A nanobody against a Selenomonas VRR-NUC domain

The surface this nanobody covers lies toward the C-terminal end of its target, a VRR-NUC domain-containing protein from Selenomonas. There, a helix rich in phenylalanine sits beside a short strand, with charged side chains nearby. Every structure and every effect on binding described here is predicted by computation, not measured.

The target sequence, which may be one domain of the protein: MTEKQVERKFVKAVKEAGGLAMKFVSPGRIGVPDRIVLMPDGRIAFAEIKRPGGKLRRAQEAAHREIRTMGFPVCVIRSDTDIRTFCEFFFDA

The starting nanobody: QGQLVESGGGLVQPGGSLRLSCADAGSTFGNDLLAWYRQAPGKERELVARIRYDGGINYADFVKGRFTISRDNAKSTLYLQMNSLKPEDTAMYYCARWRLEGDSLNRYWGQGTRVTVSA

Here is the predicted structure of the unmutated complex.
Amino acid sequence: MTEKQVERKFVKAVKEAGGLAMKFVSPGRIGVPDRIVLMPDGRIAFAEIKRPGGKLRRAQEAAHREIRTMGFPVCVIRSDTDIRTFCEFFFDA
Amino acid sequence: QGQLVESGGGLVQPGGSLRLSCADAGSTFGNDLLAWYRQAPGKERELVARIRYDGGINYADFVKGRFTISRDNAKSTLYLQMNSLKPEDTAMYYCARWRLEGDSLNRYWGQGTRVTVSA
Repeated sequence: MTEKQVERKFVKAVKEAGGLAMKFVSPGRIGVPDRIVLMPDGRIAFAEIKRPGGKLRRAQEAAHREIRTMGFPVCVIRSDTDIRTFCEFFFDA
Repeated sequence: QGQLVESGGGLVQPGGSLRLSCADAGSTFGNDLLAWYRQAPGKERELVARIRYDGGINYADFVKGRFTISRDNAKSTLYLQMNSLKPEDTAMYYCARWRLEGDSLNRYWGQGTRVTVSA
């Protein structure tokens, strides 16, 4: 399964659960997560999409840690299992 | 790390009550999402109730006010108070937790405790 396939499945699953997984871009800041996930109850989380076995780059690790330190979840999604567990945790799916 | 261990199941008459407990020796619940699921013979596992660390609670429709989920963070124990039990509530009851460990979101199950409701 390619990274693009994982991302398409993730975006679809989040939409079916009632959320919105928007492309996240922060010009001038490297390594930010691929998606910001909006939930109907006003919560947010970030998701980094990788192919199965894909690893974070050092810049991604640093950016993710900074975001988590500020109290926002950052999850790495590599598989159907990760997608299901994400939706179970953040939504009533 | 640790294992989720359910207790408090048993045989009870219709209309009776049971209190289920779930503990995790060796770790705290912290910001975990916690839930009770059940599985009757020949059926799929289904949500009974869930409770978030912020106090948000959801119950399955079939509960209809008969069950109450609660958590004691000091004792790292999850509870399910079950009142007005019916034969249809007969099932294995499982504790579940979801924990975000860094960038990984993991789900853990207990081994279950049996509840039998019969005359």

Residues are numbered sequentially along each chain, without an antibody numbering scheme. Of the binder's three variable loops, CDR1 to CDR3, the third makes most of the starting contacts.

What does D103M do in CDR3, where the binder's Asp103 rests against the target's strand at Val76 and shares a backbone hydrogen bond with it? Predicted affinity falls sharply, and the binder cannot be placed reliably. Methionine has the same backbone groups, so the loss probably comes from the side chain, perhaps its missing charge.

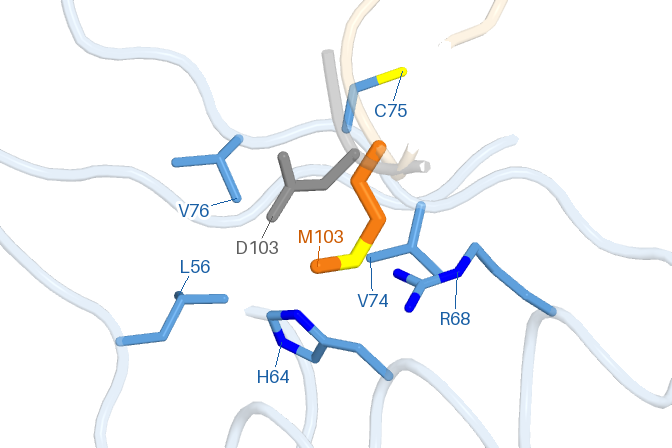
D103M, laid onto the earlier design's pose near target Arg68 and Val76, with the old side chain gray, the new one orange and target residues blue. The close-ups each come from a single predicted structure, whose polar contacts are dashed; the text goes by what most predictions agree on, which may be fewer bonds.

How about N58Y in CDR2, where the asparagine only grazes the target's Asp92? It is predicted to be tolerated, with no real gain, and is not kept. Tyrosine also just brushes Asp92, which suggests a position at the rim of the interface.

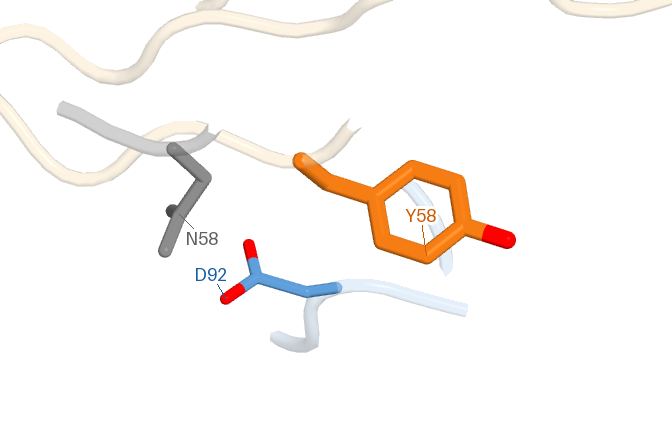
N58Y beside target Asp92.

What happens with G102W, at a CDR3 glycine in light contact with the target's Arg68 and Val74? It is predicted to weaken binding greatly, leaving no convincing bound arrangement. The loop may need glycine's backbone freedom, or lack room for a large ring.

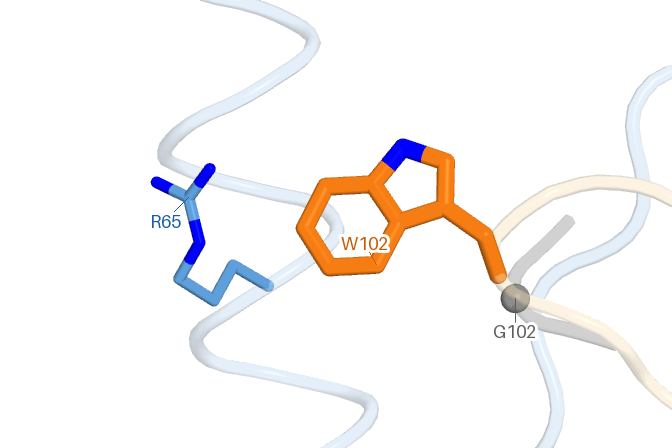
G102W with target Arg65.

How does W98F fare, given that this CDR3 tryptophan lies against the target's Glu88 and Phe89 and hydrogen bonds to the glutamate? Predicted affinity decreases. Phenylalanine contacts Thr85 and Phe89 on the same helix, but it has no ring NH to donate, and the lost hydrogen bond is a likely cause.

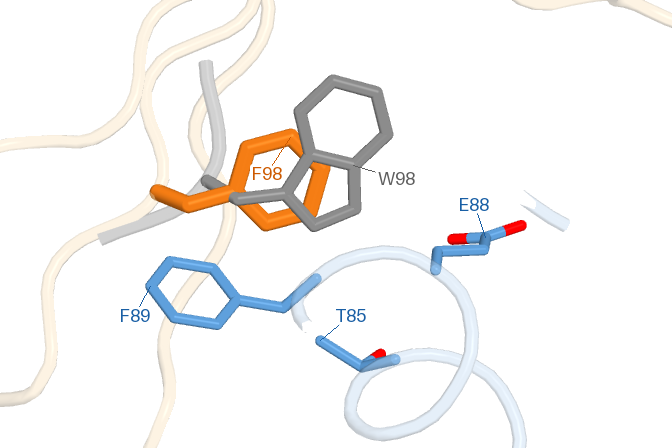
W98F with target Thr85, Glu88 and Phe89.

What of L105M, where the CDR3 leucine nestles against Thr85, Phe86 and Phe89 of the target helix? It is predicted to be highly damaging, and no dependable complex emerges. Both side chains are hydrophobic, so shape may be the issue: methionine is longer, unbranched and more flexible.

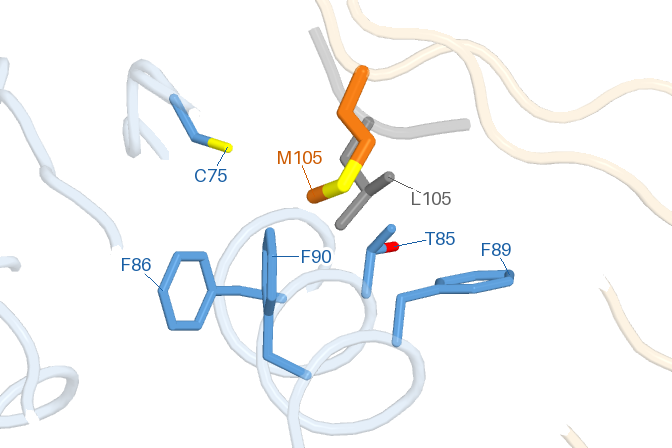
L105M with target Thr85, Phe86 and Phe89.

Does R107K matter, when this CDR3 arginine forms a salt bridge with the target's Glu88? Predicted affinity rises, and the variant replaces the starting nanobody as the best design so far. Lysine makes the same salt bridge, so the contacts do not explain the gain.

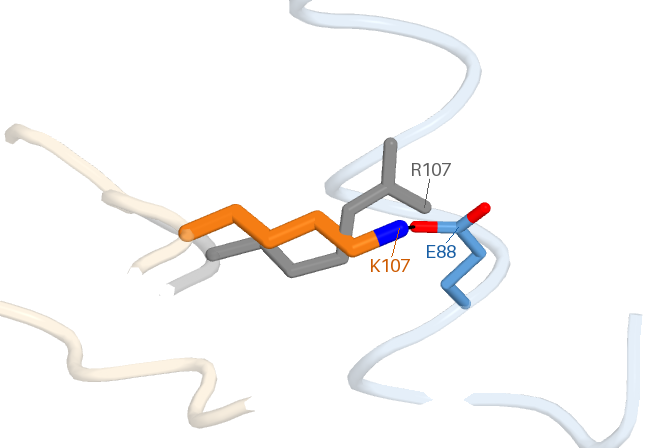
R107K beside target Glu88.

What follows from L33G+R50W? In the best design so far, Leu33 of CDR1 touches the target's Phe89, and Arg50 of CDR2 hydrogen bonds to the backbone of the target's Asp92. The pair is predicted to strengthen binding, and both are carried forward. Gly33 hardly reaches Phe89, while Trp50 lies across the target's Phe91, Asp92 and Ala93.

Other binder residues adjust: framework Leu47 meets target Ala93, Arg52 forms a salt bridge with target Asp41, and Tyr53 hydrogen bonds to target Arg43, while Asn58 loses a hydrogen bond it had been making to Asp92. Glycine may make room for the tryptophan, but neither replacement can be credited alone.

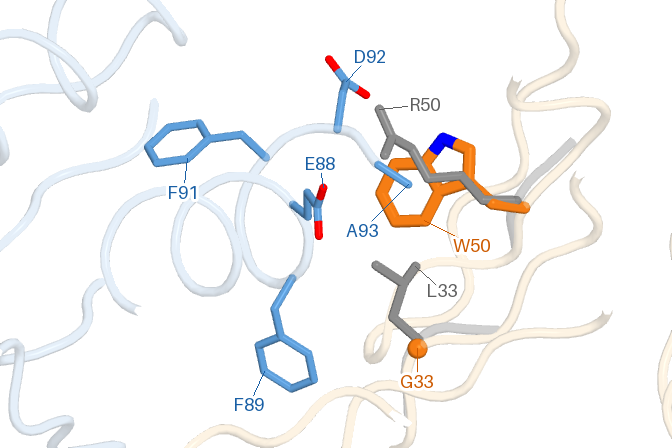
L33G+R50W with target Phe89, Phe91, Asp92 and Ala93.

Which way does D54Q go? This CDR2 aspartate forms a salt bridge with the target's Arg43 but also sits near the like charge of its Asp41. The replacement is expected to hurt. Glutamine only skims Arg43, and the binder's Tyr53 trades its packing and hydrogen bond there for a backbone hydrogen bond and contact with target Pro73. Binder Arg52 also takes over from Trp50 against target Phe91. The salt bridge seems worth more than relief from the repulsion.

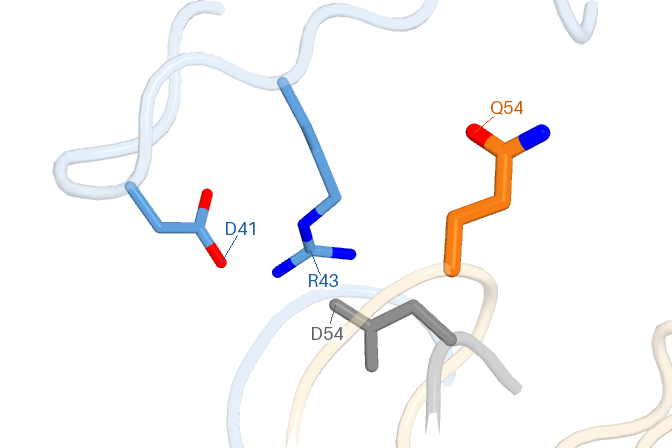
D54Q with target Asp41 and Arg43.

What is the effect of Y53W+L100I? Tyr53 in CDR2 hydrogen bonds to the target's Arg43 and leans on it, Phe89 and Phe90, while Leu100 in CDR3 touches the target's Pro73 and Cys75. Predicted affinity falls steeply. Both new side chains keep those packing partners, Ile100 adds Phe89, and binder Asp103 reaches target Leu56, but the hydrogen bond to Arg43 disappears. That loss may outweigh the extra packing, though either replacement could be responsible.

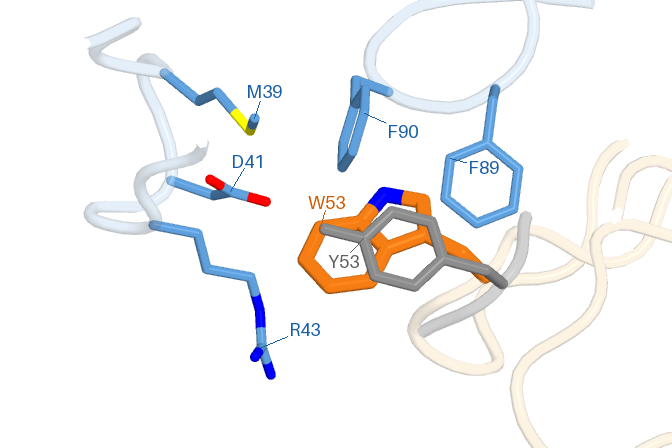
Y53W with target Arg43, Phe89 and Phe90.

What if D103E lengthens the CDR3 aspartate that pairs with the target's Val76? Predicted affinity is about unchanged, and aspartate stays. Glutamate keeps the Val76 contacts and adds a hydrogen bond to target His64, a salt bridge with Arg68 and packing against Val74. The cost of ordering a longer side chain may cancel these gains.

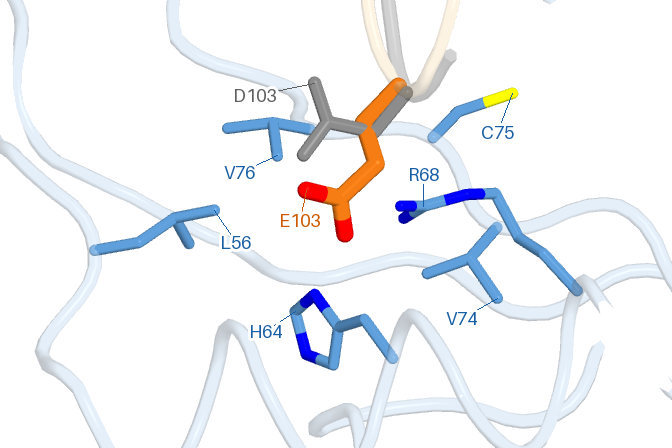
D103E with target His64, Arg68, Val74 and Val76.

And D103Y, which puts an aromatic ring at that same contact with the target's Val76? It is expected to hurt badly, and the binder's placement becomes uncertain. With glutamate tolerated but neither methionine nor tyrosine, the position appears to need a negative charge, plausibly because target arginines lie nearby.

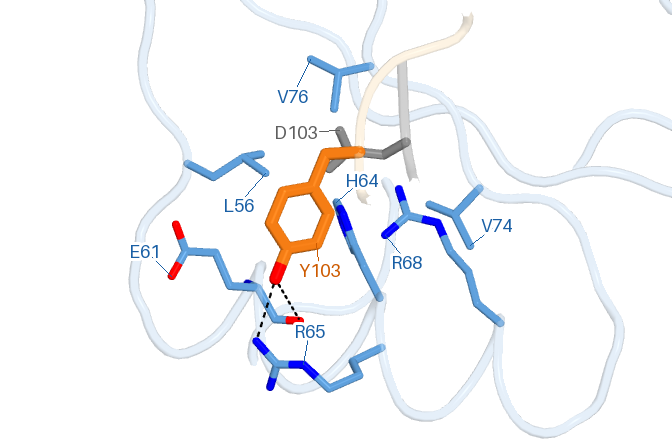
D103Y with target His64, Arg65, Arg68 and Val76.

How does L105I compare with the CDR3 leucine that sits on the target's Thr85, Phe86 and Phe89? It is predicted to be advantageous and joins the best design so far. Isoleucine keeps those partners and also reaches target Cys75 and Phe90, while binder Leu100 shifts from Cys75 to Phe89. Branching closer to the backbone probably fits this hydrophobic patch better than either leucine or methionine does.

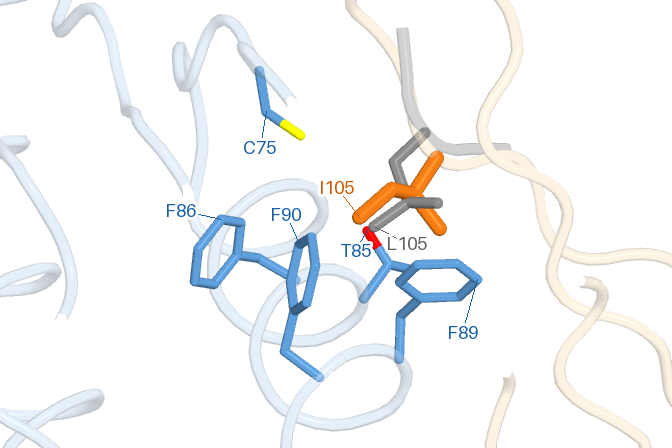
L105I with target Cys75, Thr85, Phe86, Phe89 and Phe90.

What comes of W50V, which shrinks the CDR2 side chain covering the target's Phe91, Asp92 and Ala93? It is predicted to weaken binding. Valine makes no lasting contact, and binder Trp98 loses touch with Ala93. The binder's Arg52 and Asn58 pick up Asp92, but this apparently cannot make up for a broad ring over the target's tail.

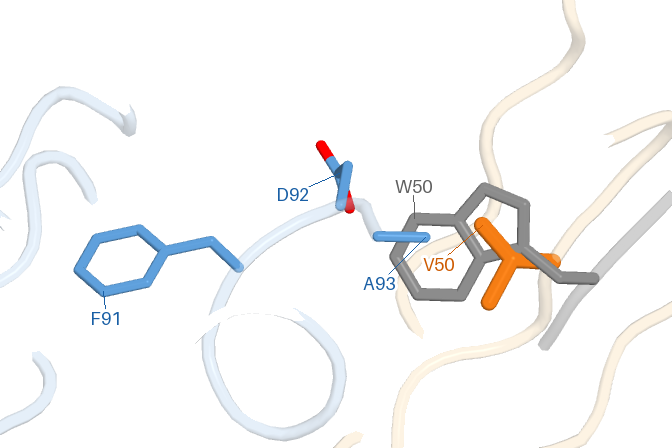
W50V with target Phe91, Asp92 and Ala93.

Where does Y53P lead, replacing the CDR2 tyrosine that hydrogen bonds to the target's Arg43 and rests on its Phe89 and Phe90? Predicted affinity falls. Proline retains only Phe89, although binder Asn58 gains a hydrogen bond to target Asp92. Tyrosine probably suits this mixed surface by offering both a ring and a polar tip.

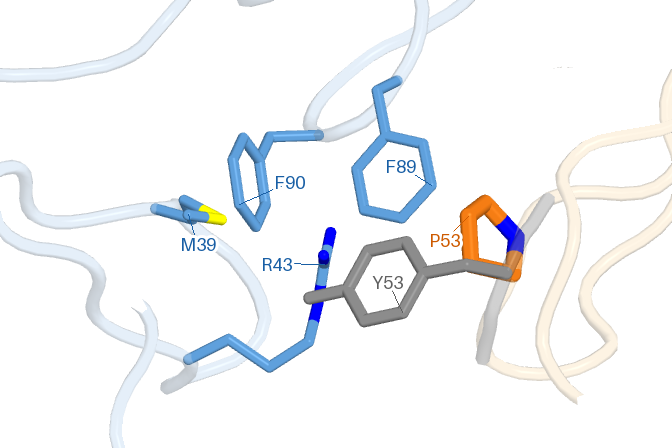
Y53P with target Arg43, Phe89 and Phe90.

What does R52W+I105Y bring? Arg52 in CDR2 forms a salt bridge with the target's Asp41, close to its Arg43, and Ile105 in CDR3 sits between the target's Cys75 and its helix. The pair is predicted to be severely damaging, with no trustworthy bound structure. Tryptophan cannot form the salt bridge and tyrosine may crowd the helix, but the trial does not separate these effects.

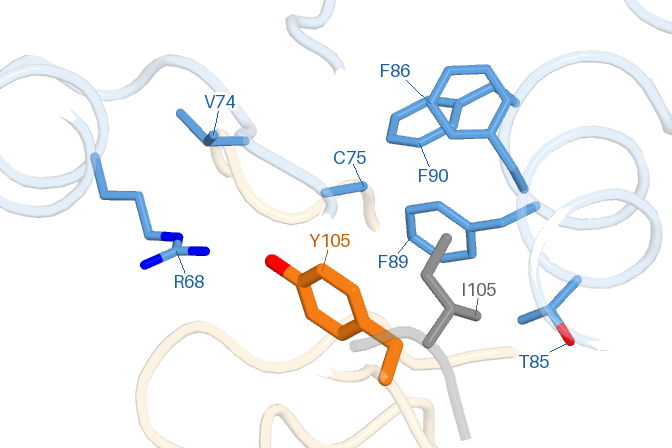
I105Y with target Cys75, Phe86, Phe89 and Phe90.

How does the design respond to L100D, at the CDR3 leucine now touching the target's Pro73 and Phe89? Predicted affinity decreases greatly, and the binder finds no clear position. A carboxylate here would probably have to shed water against nonpolar rings that offer little in return.

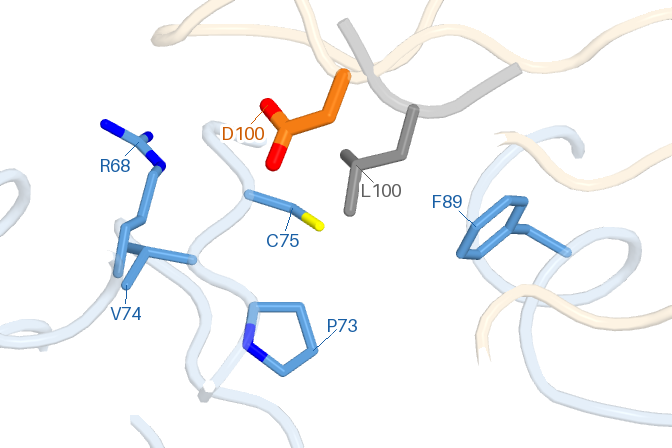
L100D with target Pro73, Cys75 and Phe89.

With Ile105 in place, what does D103E do to the CDR3 aspartate still paired with the target's Val76? It is again predicted to be tolerated without benefit, and is not kept. The Val76 contacts persist, but glutamate's salt bridge now goes to target Arg78. The change of partner suggests that being acidic matters more here than any particular ion pair.

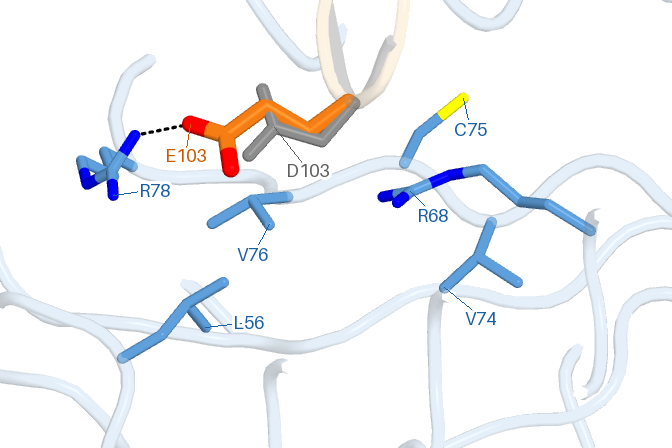
D103E with target Arg68, Val76 and Arg78.

What about G33I, at the CDR1 glycine that only brushes the target's Phe89? It is predicted to weaken binding markedly, and the complex cannot be modelled with confidence. Leucine was accommodated here when the binder had Arg50, so isoleucine may be competing for space with Trp50, or its branching may not suit the site.

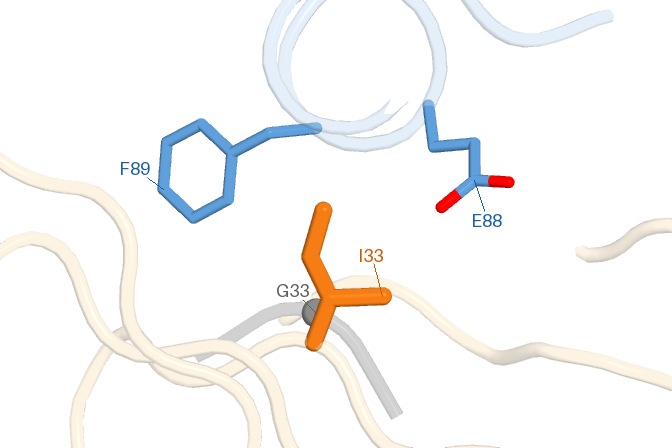
G33I with target Glu88 and Phe89.

What happens when R52D reverses the charge of the CDR2 arginine, which pairs with the target's Asp41 but sits near its positive Arg43? Predicted affinity falls a long way. Aspartate holds no stable contact with the target, even with Arg43. It is probably too short to reach that arginine and may be repelled by Asp41.

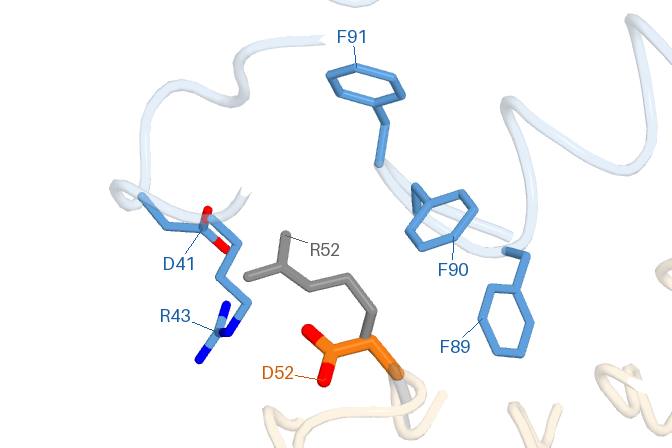
R52D with target Asp41 and Arg43.

The best design overall carries L33G+R50W+L105I+R107K. Its predicted affinity is far higher than that of the starting nanobody, and its interface is modelled with confidence.

Its sequence: QGQLVESGGGLVQPGGSLRLSCADAGSTFGNDGLAWYRQAPGKERELVAWIRYDGGINYADFVKGRFTISRDNAKSTLYLQMNSLKPEDTAMYYCARWRLEGDSINKYWGQGTRVTVSA

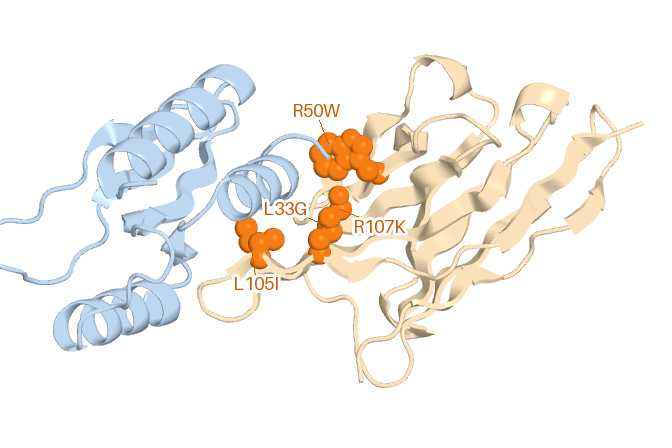
The whole final complex, with the target pale blue, the binder pale orange and the side chains that differ from the start as orange spheres.

Against this target, the predictions favor a closely fitted hydrophobic center around its Phe89. On the binder, that means isoleucine at 105, a nonpolar side chain such as leucine at 100, and rings that also hydrogen bond: Trp98 to the target's Glu88 and Tyr53 to its Arg43. They also favor the binder's Trp50 over the target's tail, together with glycine at 33.

Around that center, the predictions favor matched charges: binder Lys107 with target Glu88, binder Arg52 with target Asp41, and binder Asp54 with target Arg43. Binder position 103, whose backbone pairs with the target's Val76, takes either acidic residue. The binder changes to avoid are a large hydrophobic side chain at 102 or 103, an acid at 52 or 100, methionine at 105, and isoleucine at 33 alongside Trp50. Additional contacts alone do not reliably raise predicted affinity, so the existing hydrogen bonds and salt bridges at these positions are worth preserving.